Editing a minibinder against a cupin domain protein

The target is a cupin type-2 domain-containing protein from Actinomycetes.

Target sequence: MVAESSEHVDYVRADAQPPRLWRHEDLAQEYPGQRGRWIIPPDPRGWSGILLAEWELTKAGWEDVHPQDETNYVLDGELHVETGGSTVIARKGDSVQVVAGQIGRYWAPRYARMLTVQGPNPTGIEAPPGTHWDIETDGS

Starting binder, 63 residues: DYERRAERAFRRYQRLVDRALDEANEASGGEPLTLEQIRELWRRTKPLKEKYEREMEELAAER

The two are predicted to dock like this:
């Protein structure tokens, strides 16, 4: 009978590394009322760490699904998030997560700006295209 | 008119992708999609995105 191995994570000490710096860049318009930028981009070969990006919605919404968890930290405004049949509103300082493989809908009737943290994605598989929509206002 | 044509192209693209997402969600019973289901959704929707991007490039060139 083969003895079962115990779960053991070997930590291999690496050589000292300098700090890694990603410079600020302005957000780029992706759709009307939706801007974004990568900070730490995904690796198409796979990644074990995080993806980091900044994005914002102005009277607009976005829907997608990722092969990795997506956690949004709200930097400003109010972000509505619907996933798994439930909706929450996240405000400045809140964080909200949509789990891997679950469709998430995100929208800001007025404005929201977020830092999104995603991962891991060991396979590097690319997310399908999402959908964007505009939110009409009645002047309120 | 650029704005009207751009809106029409976007709505058509959005409707097709949204249908694909809705169908995938219904097929999963609202459960998270597996990696293979995500790959299939990507294969289904990538041509739609590419067509939309070409249409928008053409419209922008006419502006």
């Amino acid at each position: 009978m083969v003895a079962e191995s115990s779960e053991h994570v070997d930590y291999v000490r690496a050589d000292a590394q300098p700090p890694r710096l990603w410079r600020h860049e302005d957000l780029a318009q992706e759709y009307p009322g939706q801007r974004g930028r990568w900070i730490i981009p995904p690796d198409p070969r796979g990644w074990s760490g995080i993806l980091l990006a900044e994005w914002e919605l102005t009277k607009a919404g976005w829907e997608d699904v990722h092969p990795q968890d997506e956690t949004n930290y709200v930097l400003d405004g109010e972000l509505h998030v619907e996933t798994g049949g439930s909706t929450v509103i996240a405000r400045k300082g809140d964080s909200v997560q949509v789990v891997a493989g679950q469709i998430g809908r995100y929208w800001a009737p007025r404005y929201a700006r977020m830092l999104t943290v995603q991962g891991p994605n060991p396979t590097g598989i690319e997310a399908p295209p999402g959908t964007h929509w505009d939110i009409e206002t009645d002047g309120s | 008119d650029y704005e009207r044509r751009a809106e029409r192209a976007f709505r058509r693209y959005q409707r097709l992708v949204d249908r694909a997402l809705d169908e995938a969600n219904e097929a999963s019973g609202g459960e998270p999609l597996t990696l293979e289901q995500i790959r299939e959704l990507w294969r289904r929707t990538k041509p739609l995105k590419e067509k939309y991007e070409r249409e928008m490039e053409e419209l922008a060139a006419e502006r």

Nothing here is measured in a lab: all structures and outcomes are computed predictions.

The first round makes the edit F10N in the binder's first helix. Against the starting design, predicted binding falls far behind. F10 rests against the target's Y31 and H132, and with asparagine in its place the binder has no reliable modelled position. A small polar amide is probably a poor substitute for a ring beside these aromatic side chains. The starting design remains the current lead.

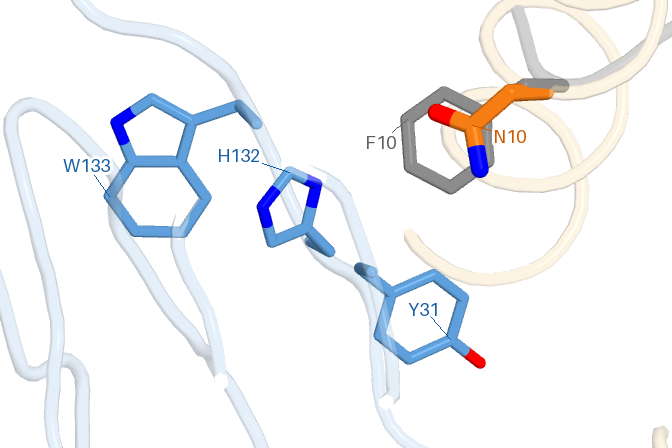
F10N near target Y31, H132 and W133, with the variant laid onto the earlier pose, the old side chain gray, the new one orange and the target's residues blue. Throughout, dashed lines are the polar contacts of just the one model drawn; some don't hold up in repeat predictions, and the text doesn't count them.

The next round tries L35F/L41K in the second helix. Compared with the current lead, this binder shows a large loss of predicted affinity. L35 touches the target's I125 and L41 its P128, both nonpolar loop residues, while the variant cannot be placed with confidence. The bulkier ring or the new charge could be responsible, and the pair does not tell them apart. Neither edit is kept.

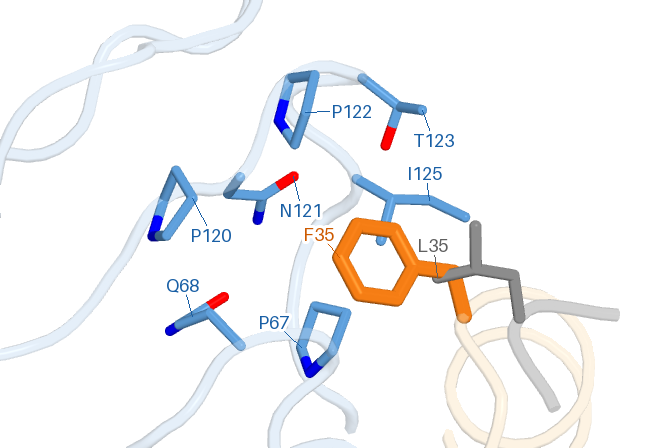
L35F, laid onto the earlier pose, with target residues including P67, T123 and I125.

Under D18Y, in the first helix, predicted affinity moves upward. The binder's D18 places a negative charge near the target's E63, which is also negative. Tyrosine removes that charge and lies against E63, and the binder's D22 no longer sits close to the same glutamate. Relief of repulsion is a likely reason for the gain, and this variant becomes the current lead.

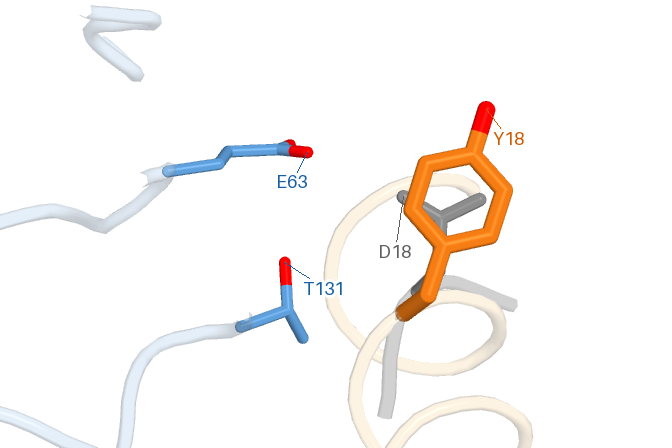
D18Y with target E63 and T131.

With Y18H/R39A introduced, computed affinity rises again. Histidine makes a hydrogen bond to the target's E63, which tyrosine only leans on, while alanine gives up the contact of R39 with target I125. The binder's D22 returns to the vicinity of E63 but also forms a salt bridge with target R105. Binder F10 loses touch with target H132, as does binder L33 with target V65. The hydrogen bond is an appealing explanation, but neither edit is tested alone. Both are carried forward.

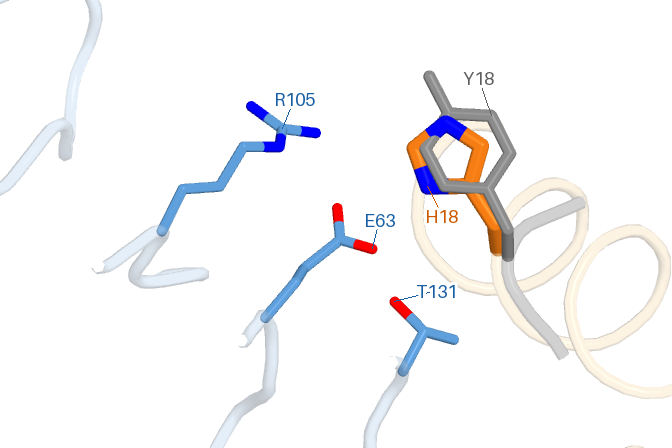
Y18H with target E63, R105 and T131.

Next, Q14N in the first helix is set against the current lead, and the lead has the advantage in predicted binding. Both amides touch the target's T131 and form a hydrogen bond with the backbone of its H132. The shorter asparagine also nestles against H132, and binder H18 and L33 pick up contacts with target T131 and V65, respectively. These contacts do not explain the decline. Q14 stays.

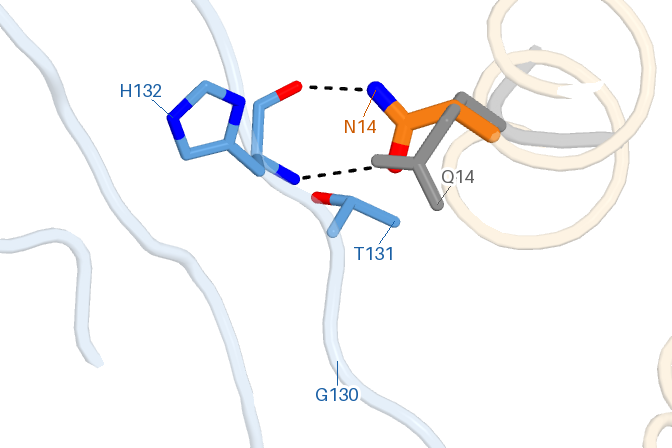
Q14N with target G130, T131 and H132.

The binder carrying P32N, in the loop between its helices, shows lower predicted affinity than the current lead. Proline lies against the target's G101 and Q102. Asparagine keeps only G101, although the neighboring binder L33 regains target V65. Proline restricts the backbone, so replacing it may loosen a loop that benefits from a fixed shape. The edit is dropped.

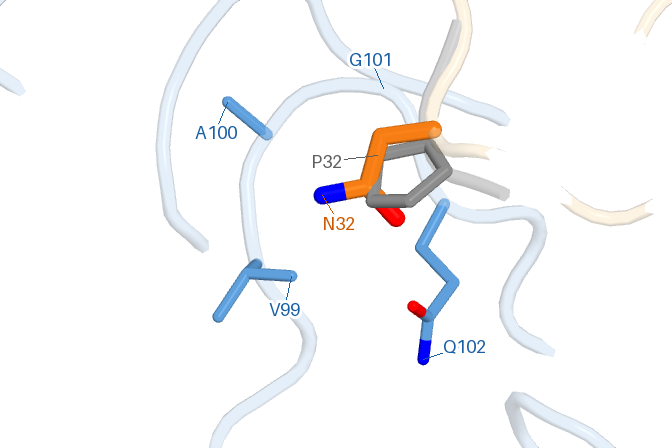
P32N with the target stretch from V99 to Q102.

Under W42L, in the second helix, modelled affinity climbs. Leucine touches the same target residues as tryptophan, E126 and P128, so the contacts alone do not account for the improvement. A smaller nonpolar side chain may simply sit more comfortably against this loop. L42 joins H18 and A39 in the current lead.

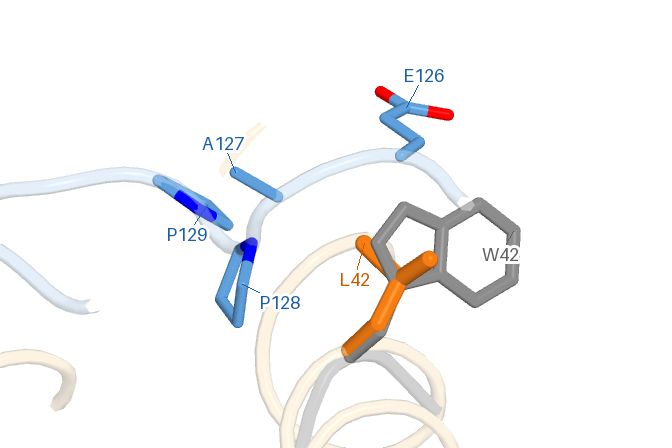
W42L with target E126, A127, P128 and P129.

With P32N/L42Y introduced, predicted affinity falls. Here N32 reaches the target's G101 and Q102, whereas P32 in the current lead touches only G101. Y42 keeps the contacts with target E126 and P128 and adds a hydrogen bond to E126, but the lead's salt bridge from binder K46 to that glutamate disappears. Since P32N is already unfavorable alone in an earlier lead, the decline cannot be pinned on tyrosine. Both edits are set aside.

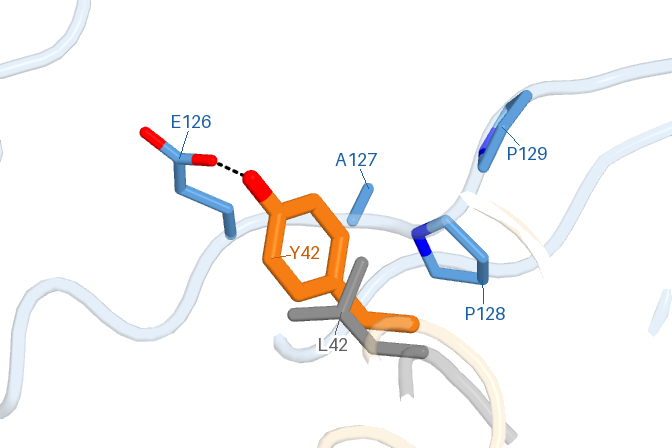
L42Y with the target stretch from E126 to P129.

The following round pits L33F/L42I against the current lead, and predicted binding favors the lead by a wide margin. In the binder's loop, F33 preserves leucine's contacts with target V65 and G101, including the backbone hydrogen bond to G101, and also reaches I103. I42 adds target I125 and A127 to E126 and P128. Meanwhile, the binder's I38 comes away from target P128. The larger ring or isoleucine's branching near the backbone may upset the fit, but their effects are not separated. Touching more residues is no guarantee of improvement, and both leucines stay.

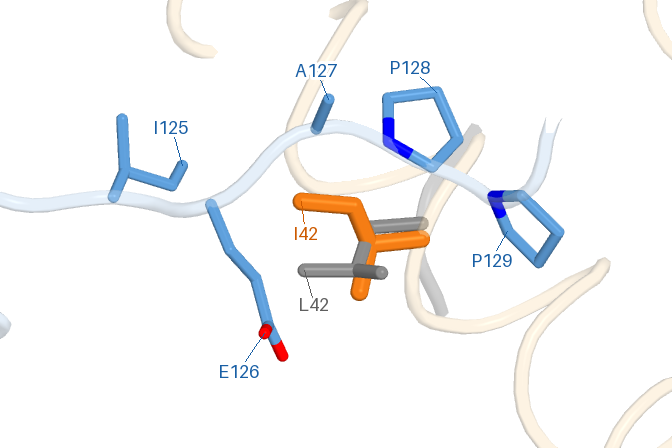
L42I with the target stretch from I125 to P129.

Q14N returns, now in a binder that has L42, and shows essentially no change in predicted affinity relative to the current lead. Like glutamine, asparagine touches target T131 and bonds to the backbone of H132. Either amide can evidently make this interaction in the models, but the shorter one brings no gain in either background. Q14 is retained.

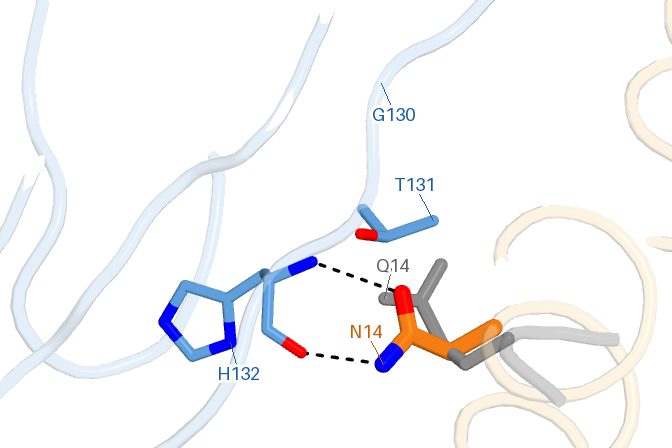
Q14N with target G130, T131 and H132.

Under H18E, predicted affinity drops sharply. The histidine's hydrogen bond to target E63 is gone, and the binder adopts a different pose in which E18 only grazes target T123. Glutamate would restore a negative charge beside E63 in the old arrangement, so repulsion plausibly drives the move. The current lead keeps H18.

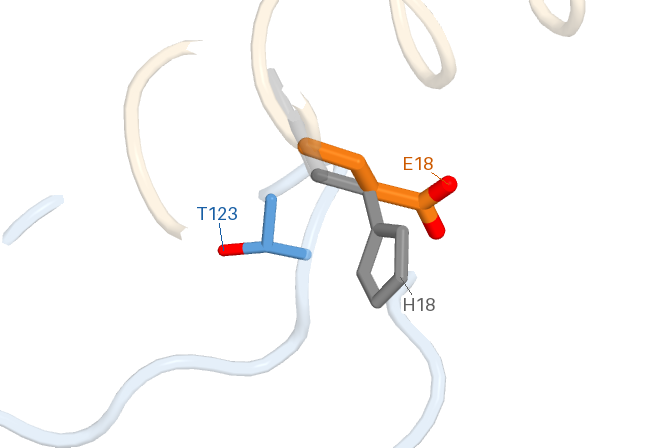
H18E with target T123, the old binder laid onto the new pose.

With L35N introduced in the second helix, computed affinity holds about steady. In the current lead, leucine touches the target's P67 and I125, while asparagine touches only I125. Losing the P67 contact appears to cost little, which suggests that this position does not depend on a hydrophobic side chain. With no gain, the edit is not adopted.

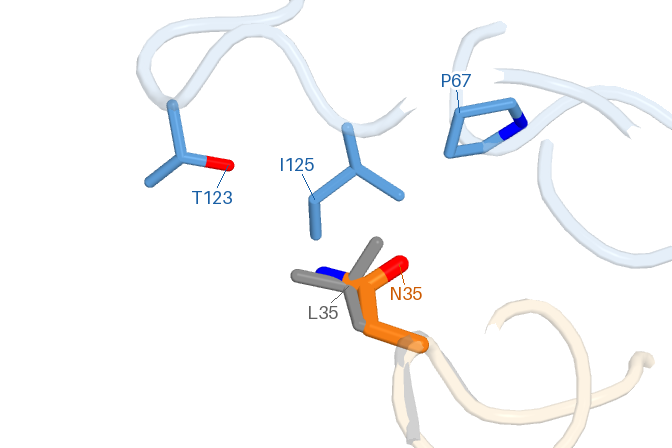
L35N with target P67, T123 and I125.

L21F, in the first helix, is then weighed against the current lead, and the lead is far ahead in predicted binding. L21 lies against the target's E63, and the phenylalanine variant has no dependable modelled pose. A broad, rigid ring may be hard to accommodate here, and it offers the carboxylate no polar partner. The edit is discarded.

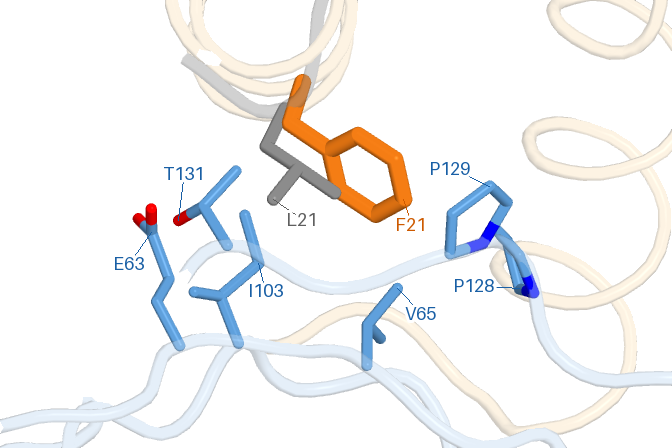
L21F, laid onto the earlier pose, with target residues including E63, V65, I103 and T131.

Compared with the current lead, the binder carrying K49I in the second helix shows much weaker predicted affinity. Lysine rests against the target's P129, whereas isoleucine makes no consistent contact with the target. Lysine's long hydrocarbon stem can pack against a proline ring, and the shorter, branched isoleucine probably cannot reach it. K49 stays.

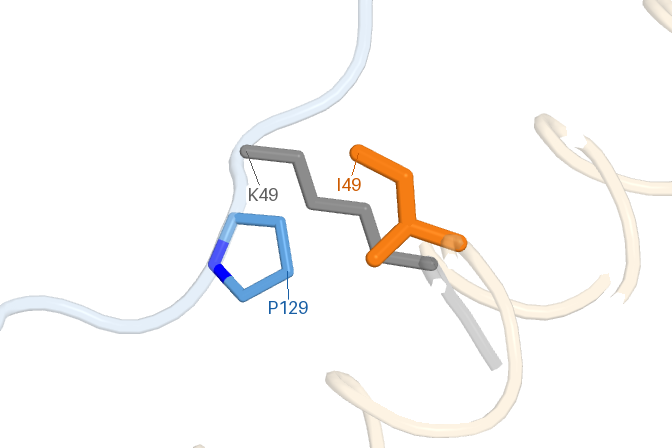
K49I with target P129.

Under H18D, modelled affinity moves steeply downward. Aspartate replaces the hydrogen bond partner of target E63 with a like charge, and no trustworthy pose emerges. The starting design does have a pose with D18, so the surrounding sequence may matter too. Still, the results for D18Y, H18E and H18D all argue against an acid at this position. The current lead is unchanged.

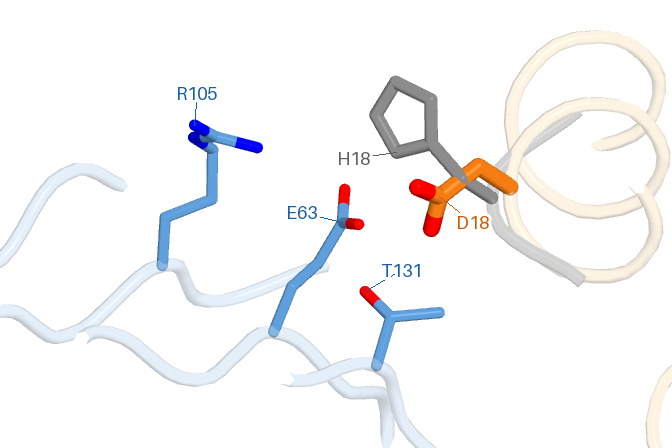
H18D, laid onto the earlier pose, with target E63, R105 and T131.

With P32W introduced, predicted affinity falls a long way. Tryptophan spreads over the target's V99, G101 and Q102, where the current lead's proline touches only G101. The wider contact does not explain the loss. As asparagine also does worse here, proline's hold on the shape of the binder's loop may matter more than the surface covered. P32 is kept.

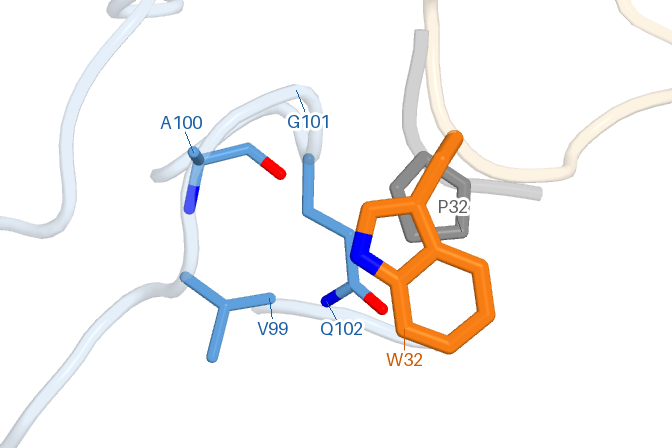
P32W with target V99, A100, G101 and Q102.

L35E against the current lead is roughly a tie in predicted binding. Like asparagine, glutamate stays in touch with the target's I125 and loses P67. A negative charge that is costly at binder position 18 is thus tolerated at position 35, presumably because the side chain meets no acidic partner here. The lead keeps L35.

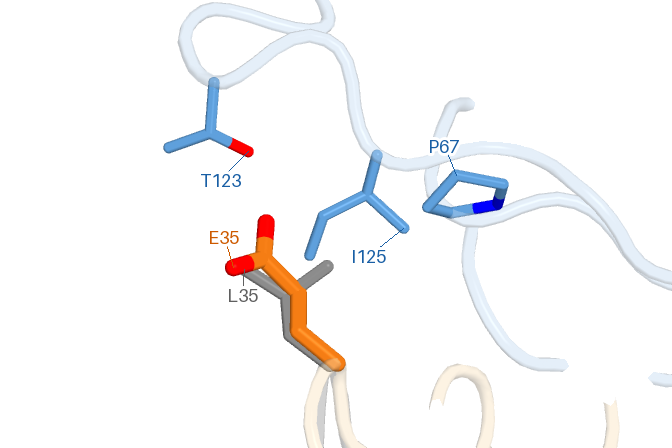
L35E with target P67, T123 and I125.

The binder carrying L21R shows a gain in predicted affinity over the current lead. Leucine only touches the target's E63, but arginine forms a salt bridge with it and also lies against D64, V65, I103 and T131. It makes hydrogen bonds to T131 and to the backbone of P129 as well. The binder's H18 loses its hydrogen bond to E63, so arginine seems to take over as that residue's partner. Unlike phenylalanine, it combines a flexible stem with a positive tip that donates hydrogen bonds, which likely suits this acidic spot. The edit is carried forward.

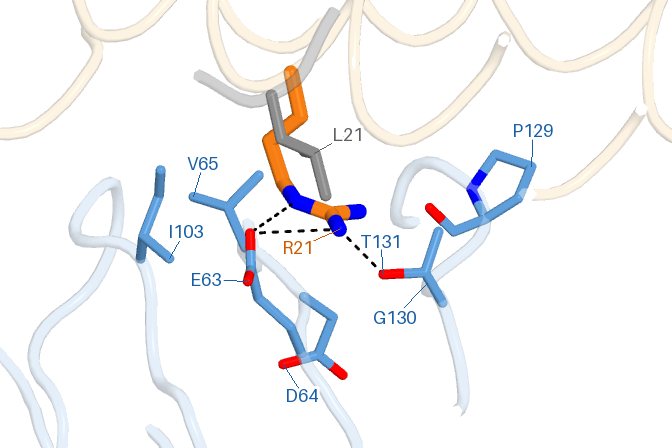
L21R with target residues including E63, D64, V65, I103, P129 and T131.

Under L33T, predicted affinity slides far downward. Loop residue L33 sits against the target's V65 and G101, with its backbone hydrogen-bonded to that of G101. The threonine variant finds no convincing pose. Threonine has the same backbone groups, so the likelier problem is that its shorter, more polar side chain cannot seat the loop as leucine does. The edit is not kept.

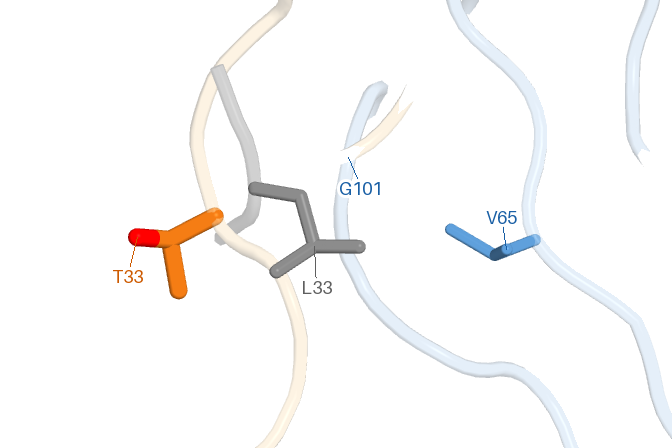
L33T with target V65 and G101.

The best design overall carries D18H/L21R/R39A/W42L relative to the start. Its predicted binding is far better than the starting design's, and its interface is modelled with confidence.

Final sequence: DYERRAERAFRRYQRLVHRARDEANEASGGEPLTLEQIAELLRRTKPLKEKYEREMEELAAER

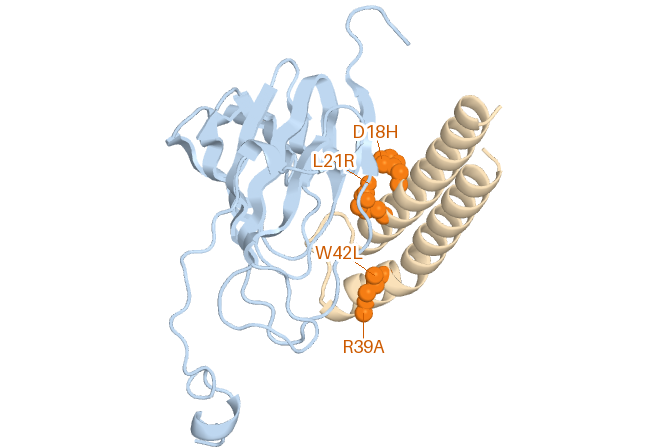
The whole final complex, with the target pale blue, the binder pale orange and the side chains that differ from the start as orange spheres.

Along the binder's first helix, the predictions favor a complement to the target's acidic E63. Arginine at position 21 supplies it and reaches across to target P129 and T131. Position 18 does better with tyrosine or histidine than with an acid, although H18 no longer bonds to E63 once R21 is present. The models also favor the aromatic F10 against target Y31, and glutamine at 14 for the hydrogen bond to the backbone of target H132, with asparagine at best its equal.

In the binder's loop, the predictions favor proline at 32 and leucine at 33, set against the target's G101 and V65. In the second helix, they favor leucine over tryptophan at 42, beside target E126 and P128, and a long lysine at 49 to reach P129. Binder I38 and L41 also cover target P128 and K46 pairs with E126, though none of these is edited alone. Position 35 accepts polar or acidic side chains, and the contact made by R39 appears dispensable.

The predictions argue against negative charge facing E63, a phenylalanine at 21, small polar replacements for F10 or L33, and giving up P32 or the reach of K49. Extra contact alone is a poor guide on this target, since several variants touch more of it and are still predicted to bind less well.